A binder for the UPF0102 protein Dform_00988 faces a mixed surface. Along one target helix, greasy side chains lie among both positive and negative charges, with a strand and a short loop alongside. The chemical problem is to cover the nonpolar groups while leaving the charged ones either a partner or access to water.

Target sequence: MNKQQTGRLAEVIAREYLEKEGFRIKTTNWRCRESEIDIIAEQNGETVFVEVRAKSSAEFGSPAESVTRCKQEKLIAAAERYVSESADPAMLWRIDFIGIEFTASGPRLDHIPNAVDAIE

Starting design, a 93-residue minibinder: NNRDENGRFTPEELEEYERRVEETDGDPDFFVRPLERFIREEFDEAIAARLIAEFRASIQRAREESGTLPAILAAWNASVAKVFAALEEQARQ

Modelled complex:
């Protein structure tokens, strides 16, 4: 499978899942100097920044386990940038991971809420 | 490896996927909507309509011929491969 196309399909799967779970999608592929946020959603008055990871085989680790500390720090910086640019800089927010593994038996989705703590 | 040498699901894998179907209100096609949405996002309306019709027909044939979750998911995976091939062809133009 082409990794770019797999990643785009994984993001669509993640958005469908989030909407079905009651999230409202606010923006996708939001970019800033620090990084890019795949999905920005809202649930129960909380802004949820979602990182989507896709994997086409299960040889090593889950998709969520492939997120390095360096990438986590960039996600936090991007989330903080989004919040600072918003009309409500005191908004409640968190970062979730969604891992999607494409297997011969279909996609497997793993949602890890509140997966990254903010740096203080 | 969680699969037998014929590519079939282990009993544990099958139980897990059946539970996922039940958790989605018993819809064995809960994964159908994401591929349709992807097709609509990646192709113009005419091409998307054709690919979606082919995808739906493939799922329906799998349901009618065997109706097992592994067969339906195999049809889904084959449809994904076709869609990706169509995207590759589109990019060459």

All structures here are models, and whether a mutation helps or hurts binding is a computed prediction that no experiment has checked. Each step is compared with the baseline, meaning the best design so far. At the outset, the binder meets the target mainly through its helices 2 and 4.

What happens when E42→K reverses a charge on binder helix 2?

Result: The variant is a far poorer predicted binder. E42 forms a salt bridge with target R8, whereas the lysine variant cannot be placed on the target with confidence. Setting one positive charge against another is a likely cause.

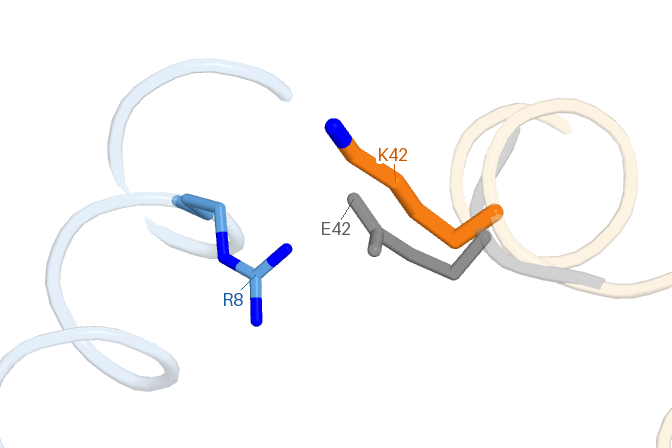
E42→K near target R8, with the variant laid onto the earlier pose, the old side chain in gray, the new one in orange and the target in blue. Throughout, dashed lines are the polar contacts of just the one model drawn; the text follows the consensus of the predictions, so the two can differ.

How does N2→R, in the binder's opening loop, affect the design?

Result: The score is essentially unchanged, and the baseline stays. Neither asparagine nor arginine keeps a lasting contact with the target, so the added charge has no evident partner.

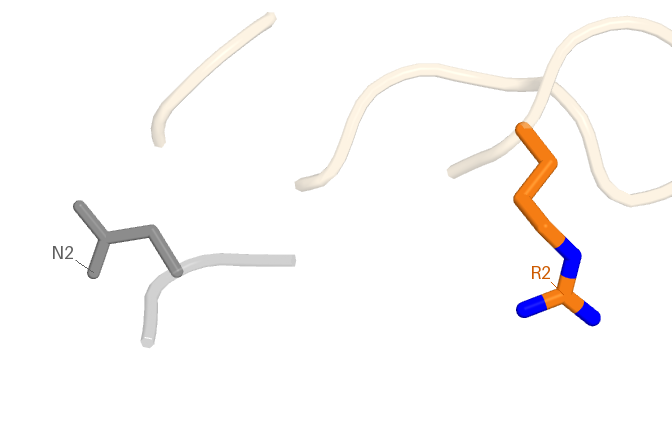
N2→R, with the old binder laid onto the new pose and no target residue near enough to draw.

What does F84→V do on binder helix 4?

Result: The modelled interface deteriorates sharply. The phenylalanine lies against target M1, Q5, T6 and L9, while valine reaches only M1, and binder V80 also loses target L9. A new hydrogen bond from binder R20 to the backbone of target S105 apparently cannot replace the ring's broad coverage.

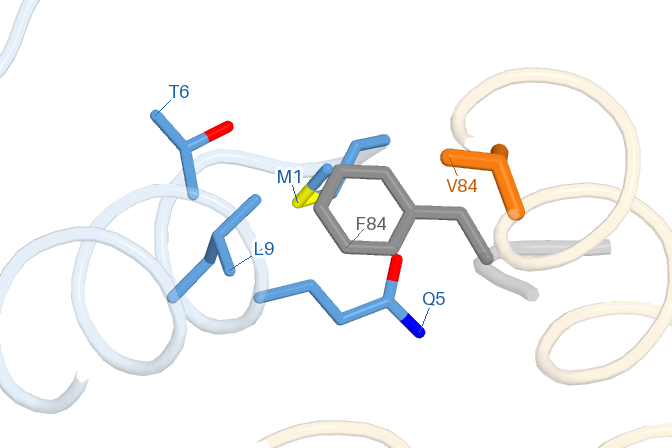
F84→V beside target M1, Q5, T6 and L9.

Does it matter if N77→L makes a helix 4 position nonpolar?

Result: Predicted binding holds about level, so N77 stays. Its hydrogen bond to the backbone of target A104 gives way to leucine resting against the same residue, perhaps an even trade.

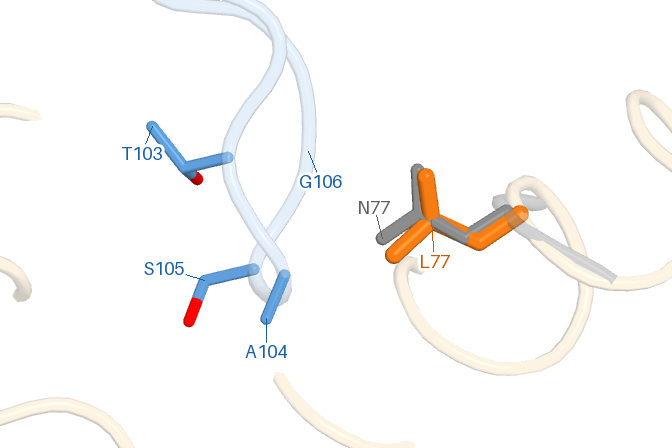
N77→L with target T103, A104, S105 and G106.

What follows when W76→H exchanges one ring for another on helix 4?

Result: This mutation is expected to reduce affinity. Tryptophan sits against target F102 and P107, but the smaller, more polar histidine holds no stable contact, and binder V80 parts from target L9. This nonpolar patch seems to need the larger ring.

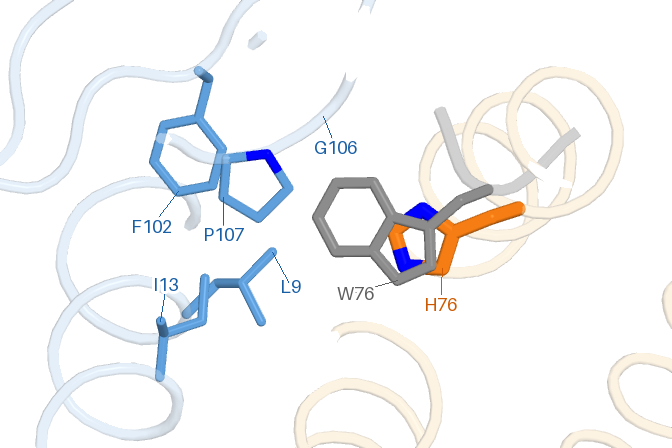
W76→H among target L9, I13, F102, G106 and P107.

How does V80→F, one turn along the same helix, fare?

Result: It is far inferior by the score. Valine touches target L9, while phenylalanine also reaches target M1 and F102, and the binder shifts position. The ring may be too bulky for the original fit, a reminder that touching more residues need not mean fitting better.

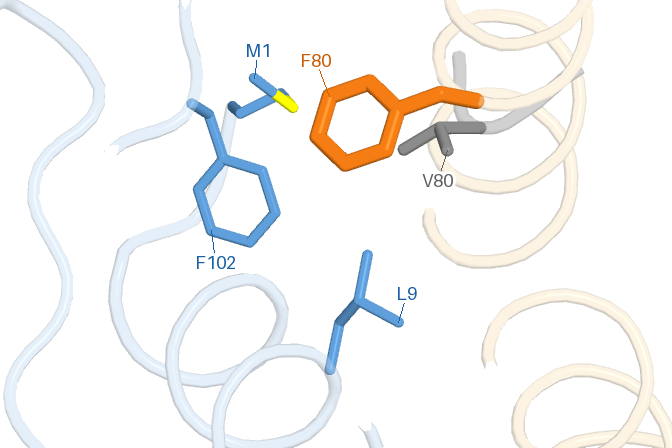
V80→F with target M1, L9 and F102.

What comes of removing a methyl group from binder helix 1 with T24→S?

Result: The modelled interface is about as good as before, and the mutation is not kept. Threonine has no persistent target contact, and serine only grazes target K20. Binder R20 gains a hydrogen bond to the backbone of target S105, without a clear benefit.

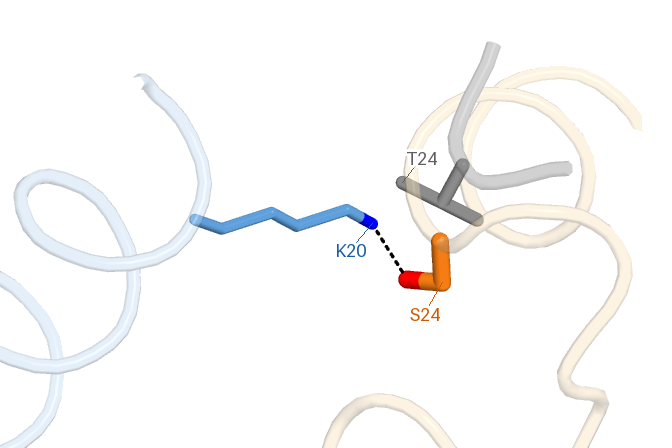
T24→S near target K20.

What is the effect of L73→F on helix 4?

Result: The variant is a better predicted binder and becomes the baseline. Leucine contacts target S105, and phenylalanine extends that contact to G106. Glycine leaves its backbone exposed, which may give a flat ring a good surface to lie on.

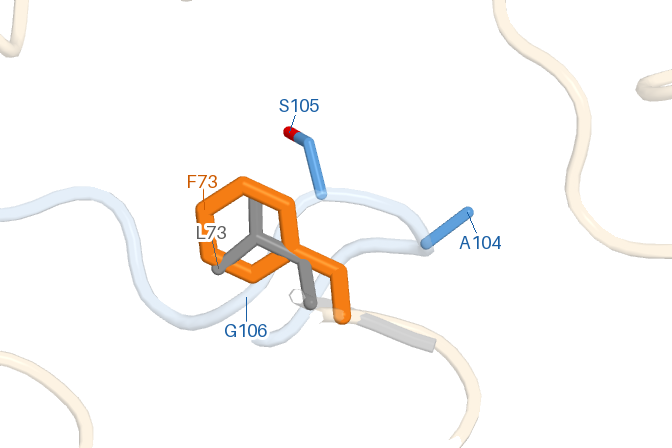
L73→F beside target A104, S105 and G106.

With F73 in place, how does E42→W perform on helix 2?

Result: The modelled interface deteriorates. Glutamate both lies against target R8 and pairs with its charge, while tryptophan keeps only the side-by-side contact. Taken with the lysine variant, this suggests that the negative charge is what matters here.

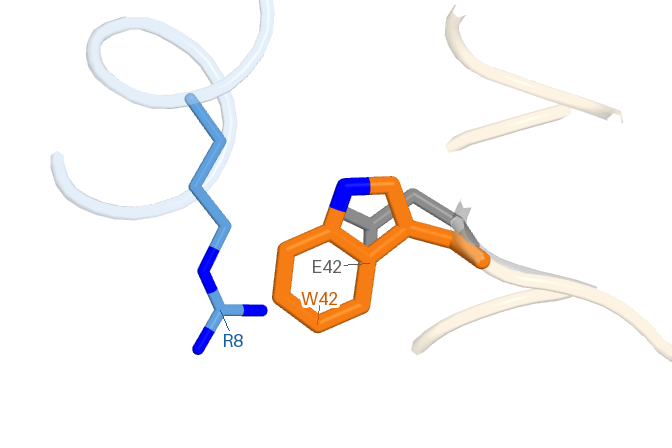
E42→W next to target R8.

What does R33→Y change, earlier in helix 2?

Result: Affinity is expected to fall. Arginine forms a salt bridge with target E16, whereas the neutral tyrosine finds no steady partner. Losing that charge pair is the simplest explanation.

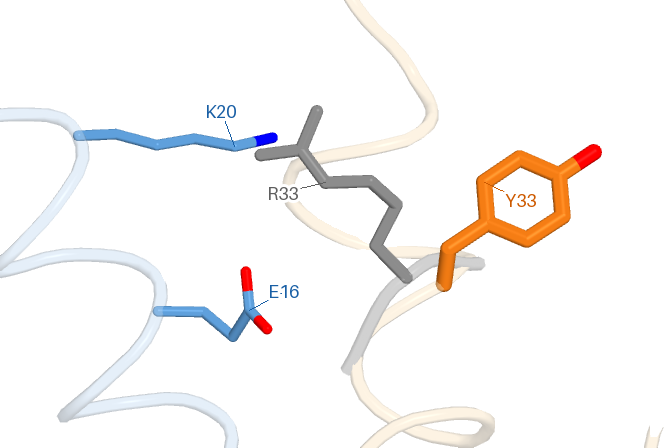
R33→Y with target E16 and K20.

How does the design respond when F30→Y adds a hydroxyl on helix 2?

Result: The two designs are comparable by the score, so F30 remains. Either ring only brushes target K20. Binder F73 loses its contact with target G106, at no apparent cost.

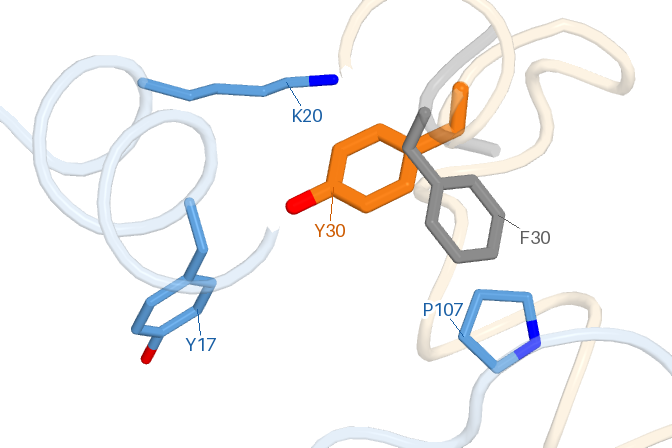
F30→Y near target Y17, K20 and P107.

What about R37→Y, in the middle of helix 2?

Result: This makes a poorer predicted binder. Arginine lies along target V12 and E16 and forms salt bridges with E16 and E19, while tyrosine merely rests against E16. Those bridges seem to outweigh any repulsion between the arginine and nearby target R15.

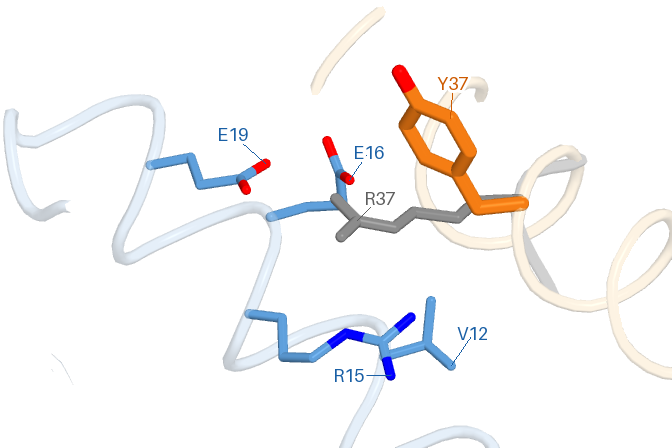
R37→Y among target V12, R15, E16 and E19.

Does swapping a ring for a branched chain with F31→L make a difference on helix 2?

Result: Expected affinity hardly moves, and the baseline keeps F31. Both side chains lean on target P107, so either nonpolar shape appears adequate.

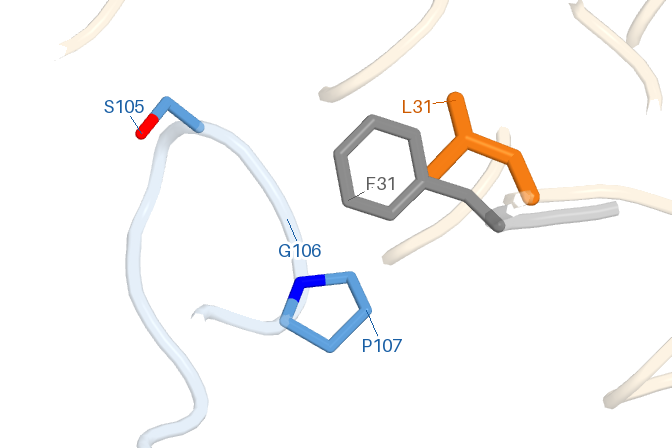
F31→L beside target S105, G106 and P107.

What happens with L35→S, also on helix 2?

Result: The modelled interface deteriorates severely. Both residues make only glancing contact with target L9, so their direct contacts do not explain the drop. Binder V80 does lose target L9, hinting that the leucine supports the arrangement of the binder's own helices.

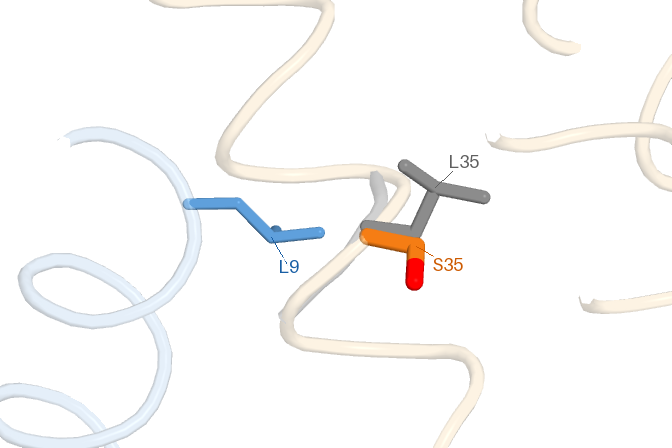
L35→S near target L9.

How does L87→Q, toward the end of helix 4, compare?

Result: It is neither a better nor a poorer predicted binder, and L87 stays. Leucine's contact with target Q5 becomes a hydrogen bond from glutamine. That partner offers both a carbon stem and a polar tip, which may be why either works.

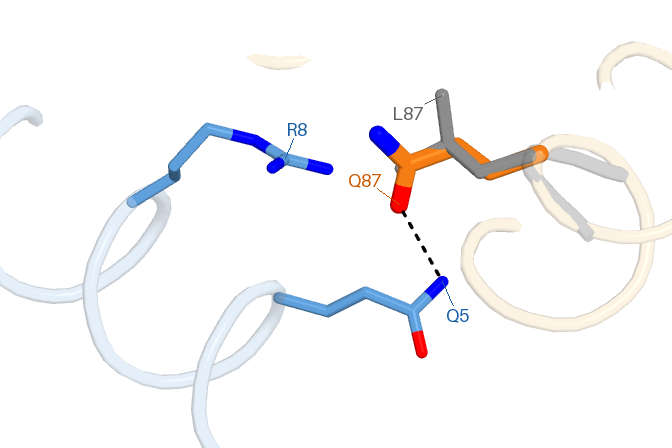
L87→Q with target Q5 and R8.

What does a long, charged side chain do on helix 2, as in L35→R?

Result: The variant is far inferior by the score. Where leucine skims target L9, arginine lies against target E16, with a salt bridge and a backbone hydrogen bond, but the binder adopts a different pose. As with serine, a polar replacement may disturb the binder's internal packing.

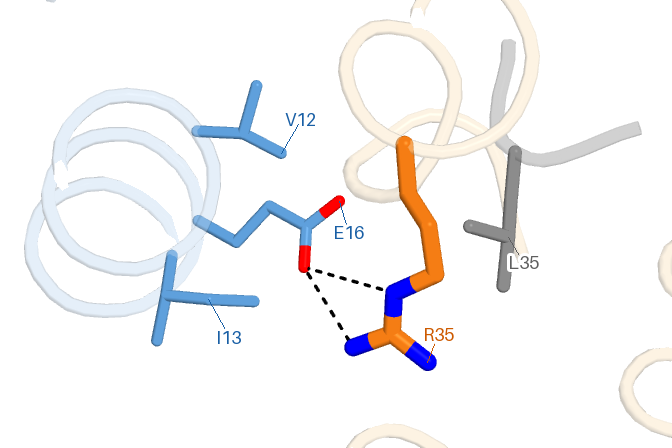
L35→R with target V12, I13 and E16, the old binder laid onto the new pose.

What is the outcome of P34→A within helix 2?

Result: The mutation is expected to enhance affinity and joins the baseline. Alanine keeps proline's contacts with target I13 and E16. Elsewhere, binder F30 gains target I13 and E16, and binder V21 gains target D110, while binder F73 loses target S105. Alanine has the backbone NH that proline lacks, which may let the helix settle more favorably against the target.

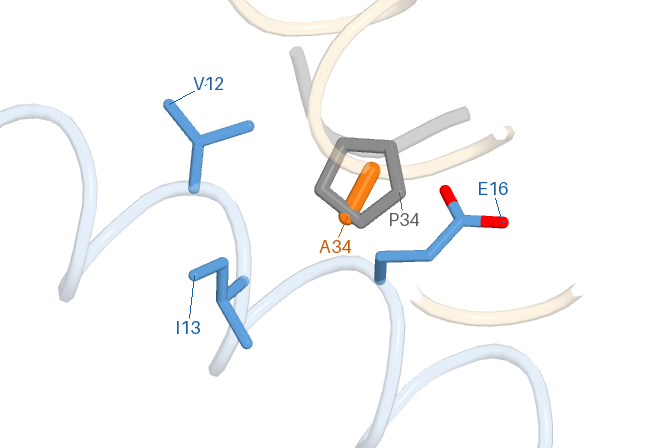
P34→A beside target V12, I13 and E16.

The best design overall carries L73→F/P34→A. It is a far better predicted binder than the start, and its interface is modelled with confidence.

Final sequence: NNRDENGRFTPEELEEYERRVEETDGDPDFFVRALERFIREEFDEAIAARLIAEFRASIQRAREESGTLPAIFAAWNASVAKVFAALEEQARQ

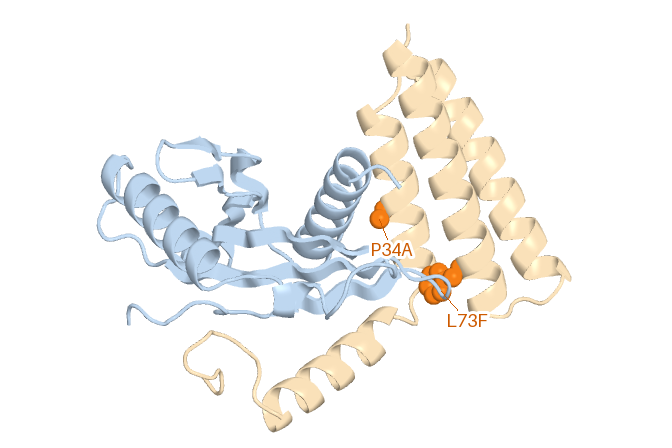
The whole final complex, with the target in pale blue, the binder in pale orange and the side chains changed by L73→F/P34→A as orange spheres.

In this model, the binder's opening loop and helix 1 also take part. For example, binder Y17 lies against target D110 and I112, and binder D25 pairs with target R108, although no step probes those positions.

The predictions favor a binder that covers the target's nonpolar surface with side chains of matching size. On helix 4, that means large rings at 73, 76 and 84, facing the target's G106 loop, its F102/P107 patch and the start of its first helix, with a compact valine at 80 over target L9. On helix 2, they favor alanine over proline at 34 and leucine over polar residues at 35. They also favor complementary charges: arginines at binder positions 33 and 37 facing the acidic patch of target E16 and E19, and glutamate at 42 facing target R8.

Binder positions 2, 24, 30, 31, 77 and 87 tolerate the replacements tried. The changes to avoid, by these predictions, are shrinking the rings at 76 and 84, crowding position 80, making position 35 polar, and removing or reversing the paired charges.